User: A histidine sits on a loop amid the helices and strands of this site on a coil-containing protein from Ferroplasma sp. Type II. How does an 80-residue minibinder meet it?
Target sequence: MSVDKLEDLRKQVKEQSHELKNIDFALHGTVWKHYMKCGNVKCKCHASPPKLHGPYYDWSRKVKGKTVNIRLCEEQAKIVEEWIQNMKRLENVLSEIESISIRAAELIRK
Starting binder: YDDLVQKLVAVARSYREQFEDNDDDDDPPPPPGGDDDDDDDDDDPAALARKTARMLRLMYNFLRVLGGDDAAEEFLRRIA

Predicted complex (target, then binder):
């Protein structure tokens, strides 16, 4: 049994724990960018070809089984998108720790 | 590792906040933001529940590796 190989895997887990600590705010959901017509039928957004209003940004997420939607400005949308990506980074780190643990289990079988 | 336990507790609560206990209310459809369906696991309550259970299990096991049974049980207690 290679004690050095198992200790290397423990070091990798500790490295992943540092990555988790460095992840900033993390959010669920999705940011949608879109354009739309307004309710004013005289507005140019109803023309042919239409001249739509936008861009608009909306952040959708589940809260207590219901979809919650929040309108964001462009600057807020960039920030929320980054924090949504941080949740994905966190999920990836946790999955990597499981992968390392599986490799460690294979070592102790030998 | 106390800071990491706090962080994972907050994340675990955010996953659980997506659900309501015994909630069977119909959701109103989200406003159409674009043509893309939000067709990941968010529309399937069973798939979302499976992902949540997996993430909670991974967090528990990670804390047990780092801080032993005490850290893992503290995590469970705080998300209860």
């Amino acid at each position: 049994m290679s004690v050095d190989k198992l200790e290397d895997l423990r070091k990798q887990v500790k490295e992943q724990s540092h990555e988790l600590k460095n992840i900033d705010f993390a959010l669920h959901g999705t940011v949608w960018k879109h354009y739309m017509k307004c309710g004013n039928v005289k507005c140019k957004c109803h023309a042919s070809p239409p001249k739509l209003h936008g861009p608009y940004y909306d952040w959708s997420r589940k809260v207590k089984g219901k979809t919650v939607n929040i309108r964001l400005c462009e600057e807020q949308a960039k920030i929320v998108e980054e924090w949504i990506q941080n949740m994905k980074r966190l999920e990836n780190v946790l999955s990597e720790i499981e992968s390392i643990s599986i490799r460690a289990a294979e070592l102790i079988r030998k | 590792y106390d800071d990491l336990v706090q962080k994972l507790v907050a994340v675990a609560r955010s996953y659980r906040e997506q659900f309501e206990d015994n909630d069977d209310d119909d959701d109103p459809p989200p406003p159409p933001g674009g043509d893309d369906d939000d067709d990941d696991d968010d529309d399937d309550p069973a798939a979302l529940a499976r992902k949540t259970a997996r993430m909670l299990r991974l967090m528990y096991n990670f804390l047990r590796v780092l801080g032993g049974d005490d850290a893992a049980e503290e995590f469970l207690r705080r998300i209860a």

Reply: The binder's first helix reaches that histidine, target His28, while its second lies along the target helix bearing Glu91, Leu94 and Glu98. All structures and binding outcomes here are computed, with no experiment behind them. Each variant mutates the running best binder, initially the starting design.

User: Does the variant with glutamate in place of Leu4 and tyrosine in place of Gln18 bind less well?

Reply: Yes, far less well by prediction, with no reliable placement on the target. In the first helix, Leu4 normally rests against target Leu20 and Lys21, and Gln18 against target His28 and Lys62. Charge may spoil the former contact, or bulk the latter.

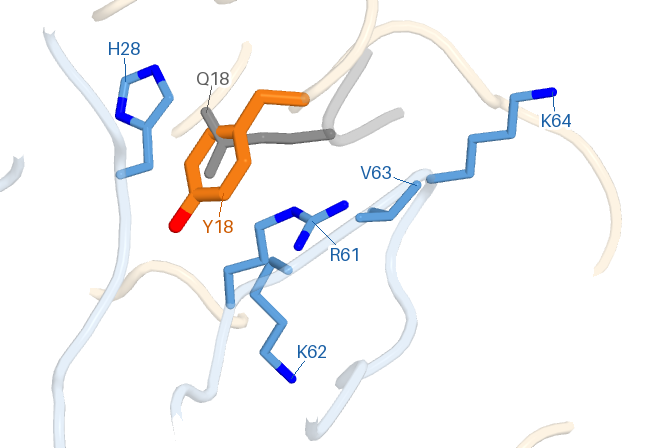
Tyrosine in place of Gln18 near target His28 and Lys62, with the old side chain gray, the new orange and target residues blue. Throughout, dashed lines are the polar contacts of just the one model drawn; the text counts only contacts that most of the models share.

User: Does lysine in place of Tyr15, with tyrosine in place of both Glu20 and Arg57, cost any binding?

Reply: Yes, much predicted binding is lost, and the docking becomes uncertain. The mutations remove Tyr15's ring, which meets target His28 and hydrogen-bonds to target Glu91, and Arg57's salt bridge to target Glu98. Either might matter, as might the loop mutation beside target Lys64.

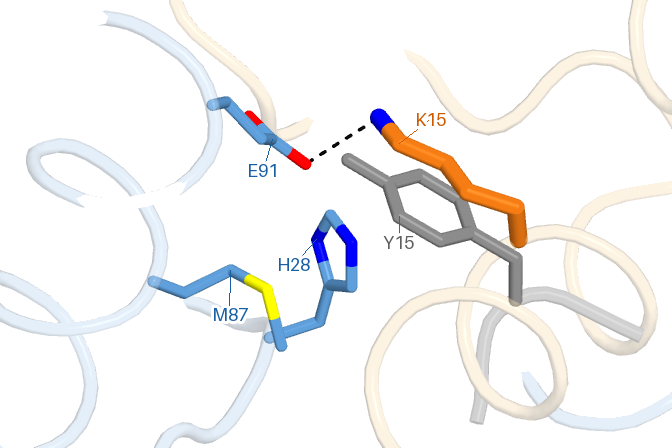
Lysine in place of Tyr15, near target His28, Met87 and Glu91.

User: Could phenylalanine in place of Tyr15, methionine in place of Gln18 and aspartate in place of Leu58 loosen the grip?

Reply: Yes, the modelled grip loosens greatly, leaving no trustworthy arrangement. Two polar side chains lose their hydrogen-bonding groups, and aspartate seems ill suited to Leu58's seat against the target's greasy Leu94 and acidic Glu98.

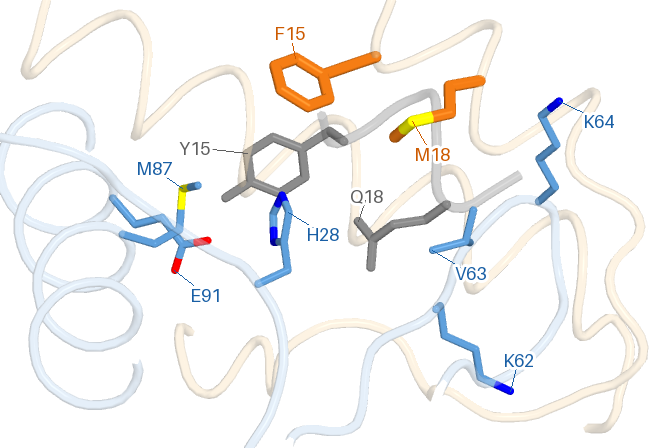
Methionine in place of Gln18 and phenylalanine in place of Tyr15, overlaid on the earlier pose near target His28 and Glu91.

User: Does isoleucine in place of both Lys7 and Glu17 make a weaker binder?

Reply: Yes, a far weaker one is predicted, with no settled position. Isoleucine cannot reproduce Lys7's hydrogen bond to the backbone of target Ile23. Glu17 bonds to target Lys64 backbone to backbone, so any harm there is probably indirect.

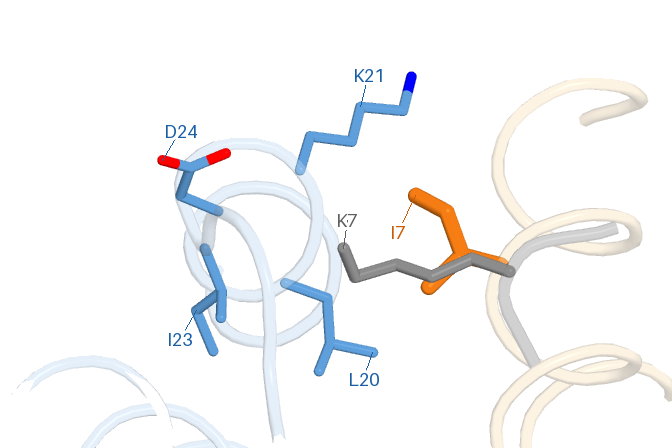
Isoleucine in place of Lys7, near target Leu20 and Ile23.

User: Might leucine in place of Asp36 and methionine in place of Phe62 bind more poorly?

Reply: No, binding should be similar, so the running best stands. Methionine keeps the second helix's contacts with target Leu20, Leu94 and Ile97 but gives up Val13 and Ser17, suggesting the ring is dispensable. Loop residue Leu36 newly meets target Trp32, while Arg57's salt bridge disappears.

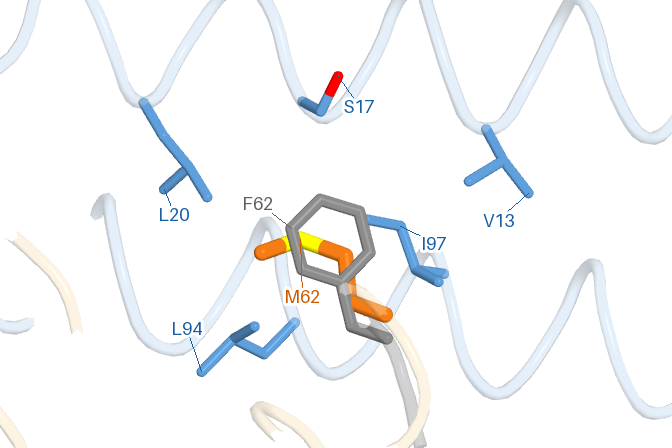
Methionine in place of Phe62, among target Leu20, Leu94 and Ile97.

User: Is glutamate in place of Lys7, with leucine in place of Pro31, an improvement?

Reply: No, it is a large predicted regression, without a dependable pose. Loop residue Pro31 has no lasting target contact, so suspicion falls on position 7, where glutamate cannot donate lysine's hydrogen bond.

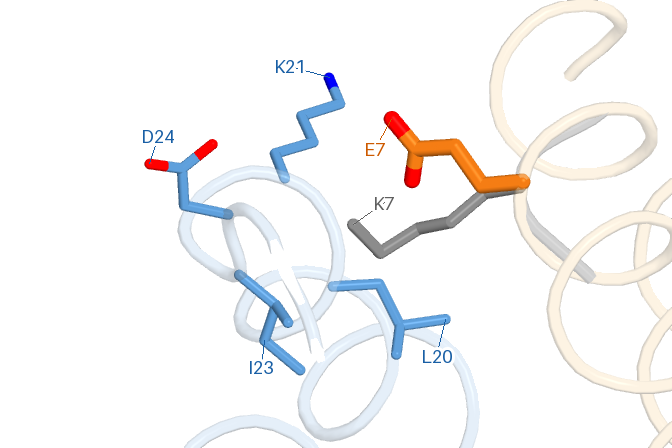
Glutamate in place of Lys7, near target Lys21, Ile23 and Asp24.

User: Do glycine in place of Ser14 and leucine in place of Glu17 leave it binding less well?

Reply: Yes, far less well in the prediction, which cannot place it convincingly. Glycine removes the hydroxyl that bonds to target His28 and may also destabilize the first helix, whose residue 17 pairs with target Lys64's backbone.

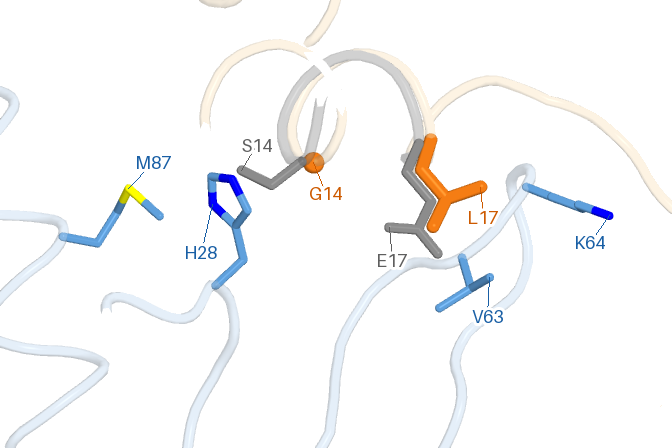
Leucine in place of Glu17 and glycine in place of Ser14, near target His28 and Lys64.

User: Is there a cost to glycine in place of Asp27 and arginine in place of Met59?

Reply: Yes, predicted binding drops steeply, and no credible complex emerges. Asp27 in the loop touches target Lys66, and Met59 covers target Leu94. Burying arginine's charge against that leucine is one plausible cause.

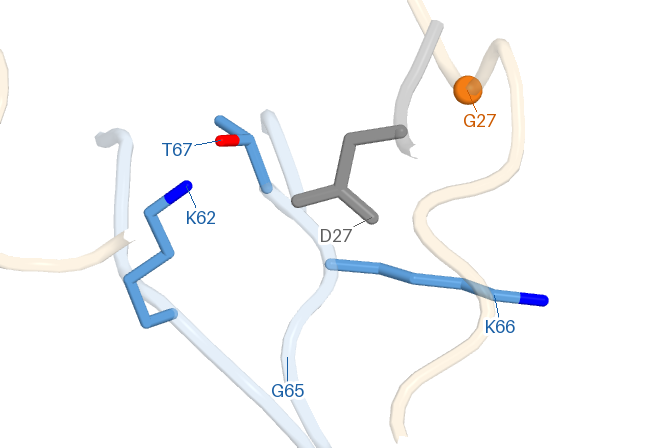
Glycine in place of Asp27, overlaid on the earlier pose near target Lys66.

User: Could proline in place of Glu20 and isoleucine in place of Asp41 sacrifice some grip?

Reply: No, the predicted grip tightens, making this the running best. Pro20 keeps glutamate's contact with target Lys64 and adds target Gly65; the binder shifts, and its Asp21 gains a salt bridge to that lysine. Proline may stiffen the loop helpfully, though Ile41, despite staying clear of the target, could contribute.

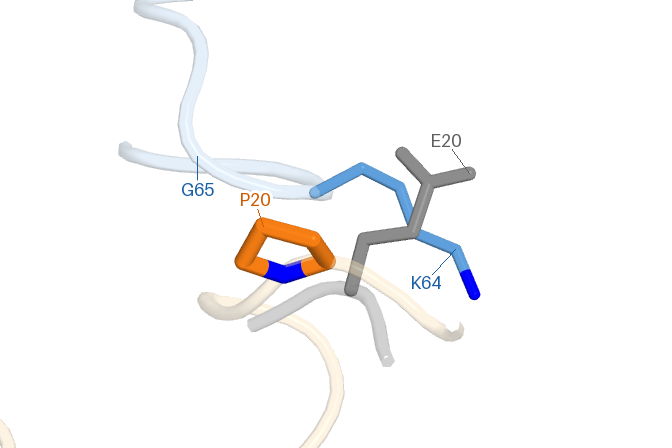
Proline in place of Glu20, beside target Lys64 and Gly65.

User: Do alanine in place of Ser14 and lysine in place of Asp21 weaken it?

Reply: Yes, it is predicted to be weaker. Alanine only grazes target His28, where serine makes a hydrogen bond, and lysine turns the attraction to target Lys64 into likely repulsion.

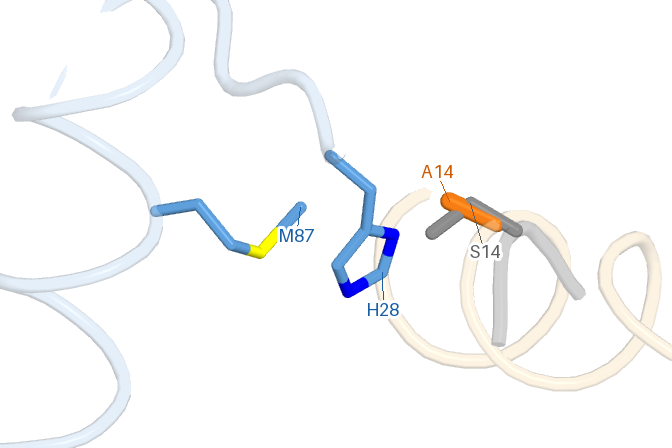
Alanine in place of Ser14, near target His28 and Met87.

User: Might alanine in place of Leu4 and arginine in place of Tyr15 give poorer binding?

Reply: Yes, far poorer binding is expected, with the placement left in doubt. Alanine probably falls short of target Leu20, and arginine lacks the ring that lies against target His28 and Met87.

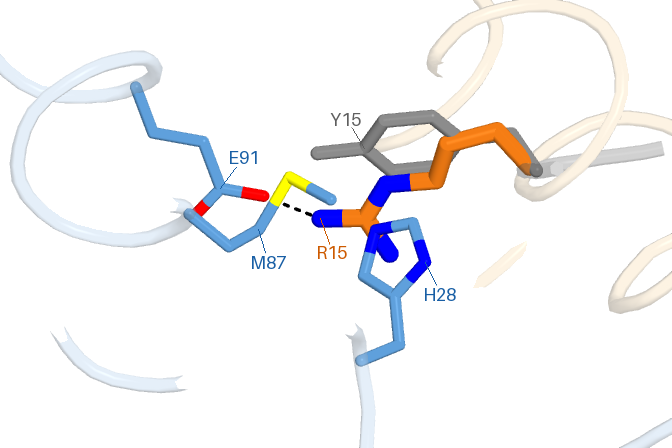
Arginine in place of Tyr15, near target His28, Met87 and Glu91.

User: Do leucine in place of Phe19, histidine in place of Pro20 and tyrosine in place of Phe62 improve binding?

Reply: Yes, a predicted improvement, and all three carry forward. Tyr62 retains the ring's contacts and adds a hydrogen bond to target Ser17, which may help. In the loop, Leu19 stays marginal, and His20 keeps target Gly65 but leaves Lys64. No single mutation can claim the gain.

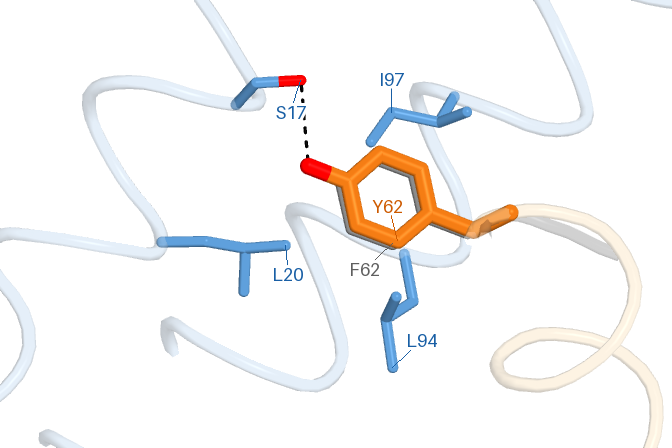
Tyrosine in place of Phe62, near target Ser17, Leu20, Leu94 and Ile97.

User: Does the variant with threonine in place of Val11, tyrosine in place of Asp21 and serine in place of Asp38 bind less well?

Reply: Yes, less well as modelled. Threonine still meets target Met87 and Leu90, but its hydroxyl may suit that hydrophobic patch poorly. Tyr21 still touches target Lys64, without aspartate's complementary charge, and residue 38 loses a faint contact with target Trp32.

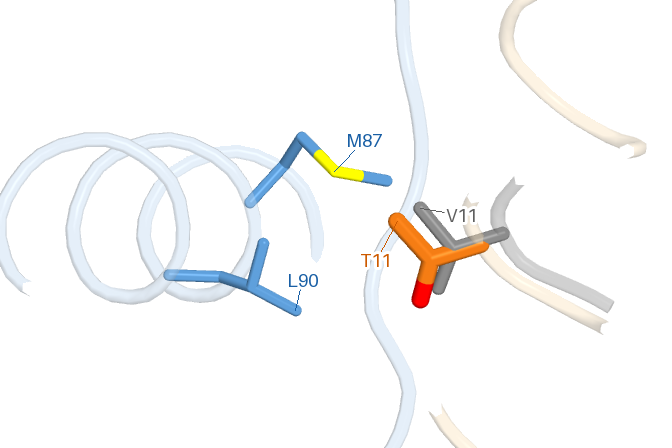
Threonine in place of Val11, against target Met87 and Leu90.

User: Do aspartate in place of Lys7 and asparagine in place of Asp27 cost anything?

Reply: Yes, predicted binding is lost. Lys7's hydrogen bonds to the backbone of target Leu20 and Ile23 vanish, and the short aspartate finds no steady partner. Residue 27 is peripheral before and after, making position 7 the likelier cause.

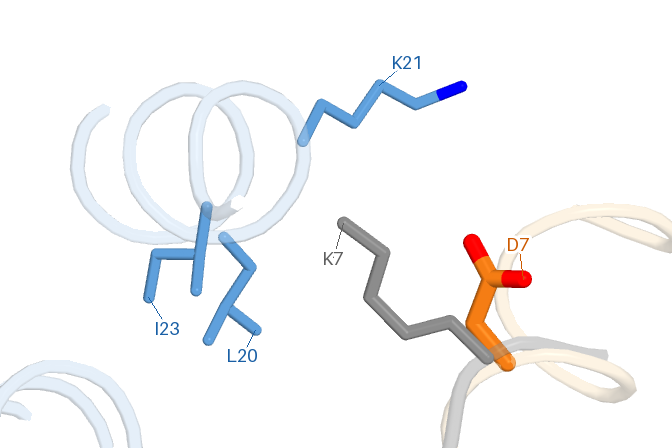
Aspartate in place of Lys7, near target Leu20, Lys21 and Ile23.

User: Could serine in place of Pro28 and alanine in place of Tyr62 cost some grip?

Reply: No, the computed grip tightens greatly, and this becomes the running best. Alanine keeps only target Ile97, surrendering tyrosine's hydrogen bond, and Tyr15 leaves target Glu91. However, binder Arg54 now pairs with that glutamate, Val65 reaches target Ile97 and Leu66 reaches target Ser17. A small residue may let the second helix seat better, though Ser28, away from the target, could also matter.

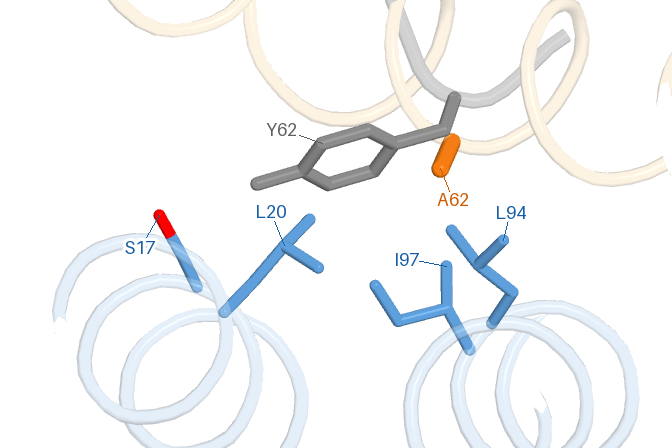
Alanine in place of Tyr62, near target Ser17, Leu20, Leu94 and Ile97.

User: Do serine in place of Gln18, methionine in place of Asp42 and phenylalanine in place of Lys51 make it weaker?

Reply: Yes, far weaker by prediction. Serine loses glutamine's hydrogen bond to target His28, phenylalanine loses the salt bridge to target Glu91, and residue 42 no longer brushes target Lys62. The binder shifts, and its Arg54 and Arg57 lose their salt bridges too, suggesting these polar anchors work together.

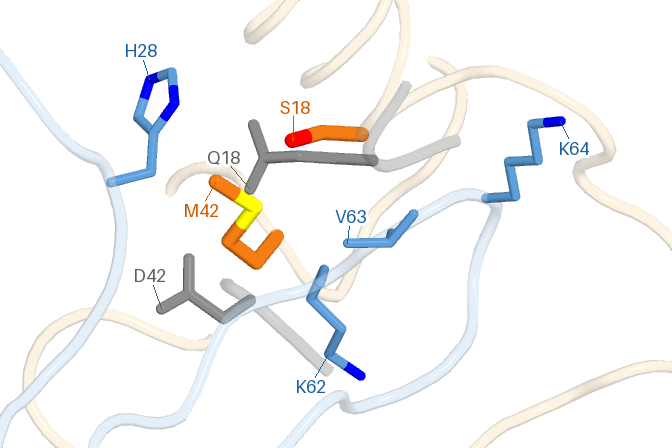
Serine in place of Gln18 and methionine in place of Asp42, near target His28 and Lys62.

User: Might arginine in place of Glu17 and glutamate in place of Leu58 bind more poorly?

Reply: Yes, much poorer binding is expected. Arg17 preserves the backbone bond to target Lys64, but Glu58 abandons target Leu94 and sits near the like charge of target Glu98. That probable repulsion fits the earlier result with aspartate here.

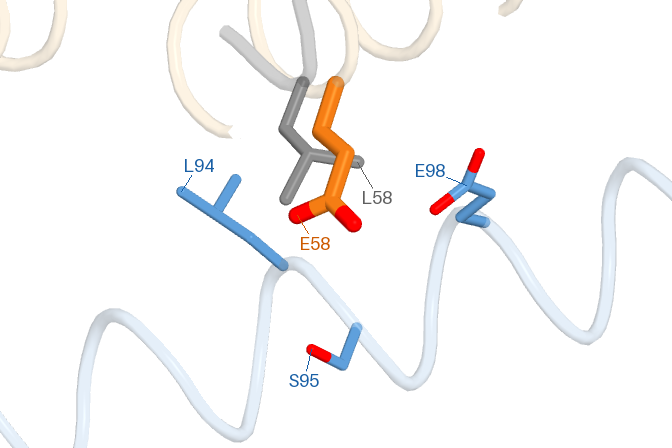
Glutamate in place of Leu58, near target Leu94 and Glu98.

User: Is lysine in place of Arg54, with phenylalanine in place of Leu66, an improvement?

Reply: No, predicted binding is neither better nor worse, so neither is kept. Lysine loses arginine's links to target Glu91 and Ser95, while phenylalanine adds target Val13 and Ile97 to the Ser17 contact, and Tyr15 regains target Glu91. Gains and losses may cancel.

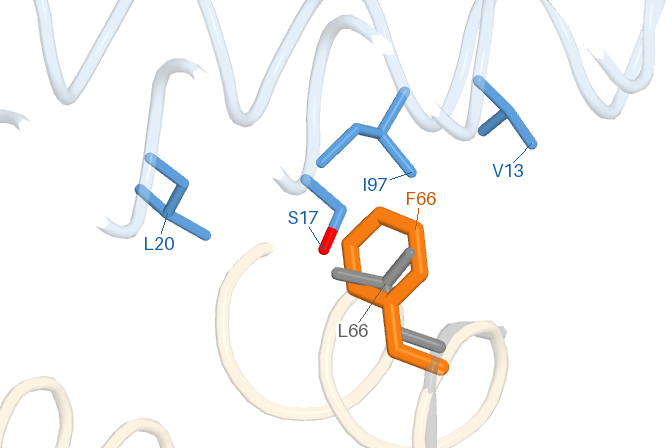
Phenylalanine in place of Leu66, near target Val13, Ser17 and Ile97.

User: Which design comes out best, and what does this target want?

Reply: The best, predicted to bind far better than the start, carries Leu19, His20, Ser28, Ile41 and Ala62: YDDLVQKLVAVARSYREQLHDNDDDDDSPPPPGGDDDDDDIDDDPAALARKTARMLRLMYNALRVLGGDDAAEEFLRRIA

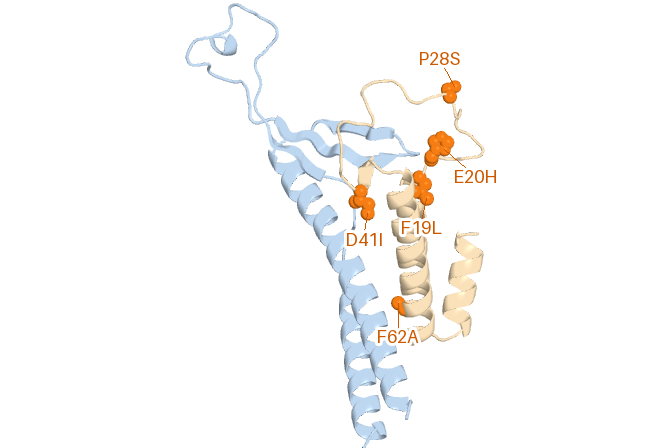
The final complex, with target pale blue, binder pale orange and side chains differing from the start as orange spheres.

Since every variant combines mutations, individual preferences are inferences. On the binder's first helix, the predictions favor hydrogen-bonding Ser14 and Gln18 with aromatic Tyr15 around target His28, Lys7 donating to the target backbone, and hydrophobic Leu4 and Val11 against target Leu20, Met87 and Leu90. In the loop, they favor acidic Asp21 near target Lys64.

On the second helix, they favor positive Lys51, Arg54 and Arg57 facing target Glu91 and Glu98, although Arg54 appears replaceable. Hydrophobic Leu58 and Met59 cover target Leu94, and alanine suffices at 62 beside target Ile97. They argue against acids at binder positions 7 and 58, positive charges at 15, 21 and 59, and stripping the hydrogen bonds to target His28.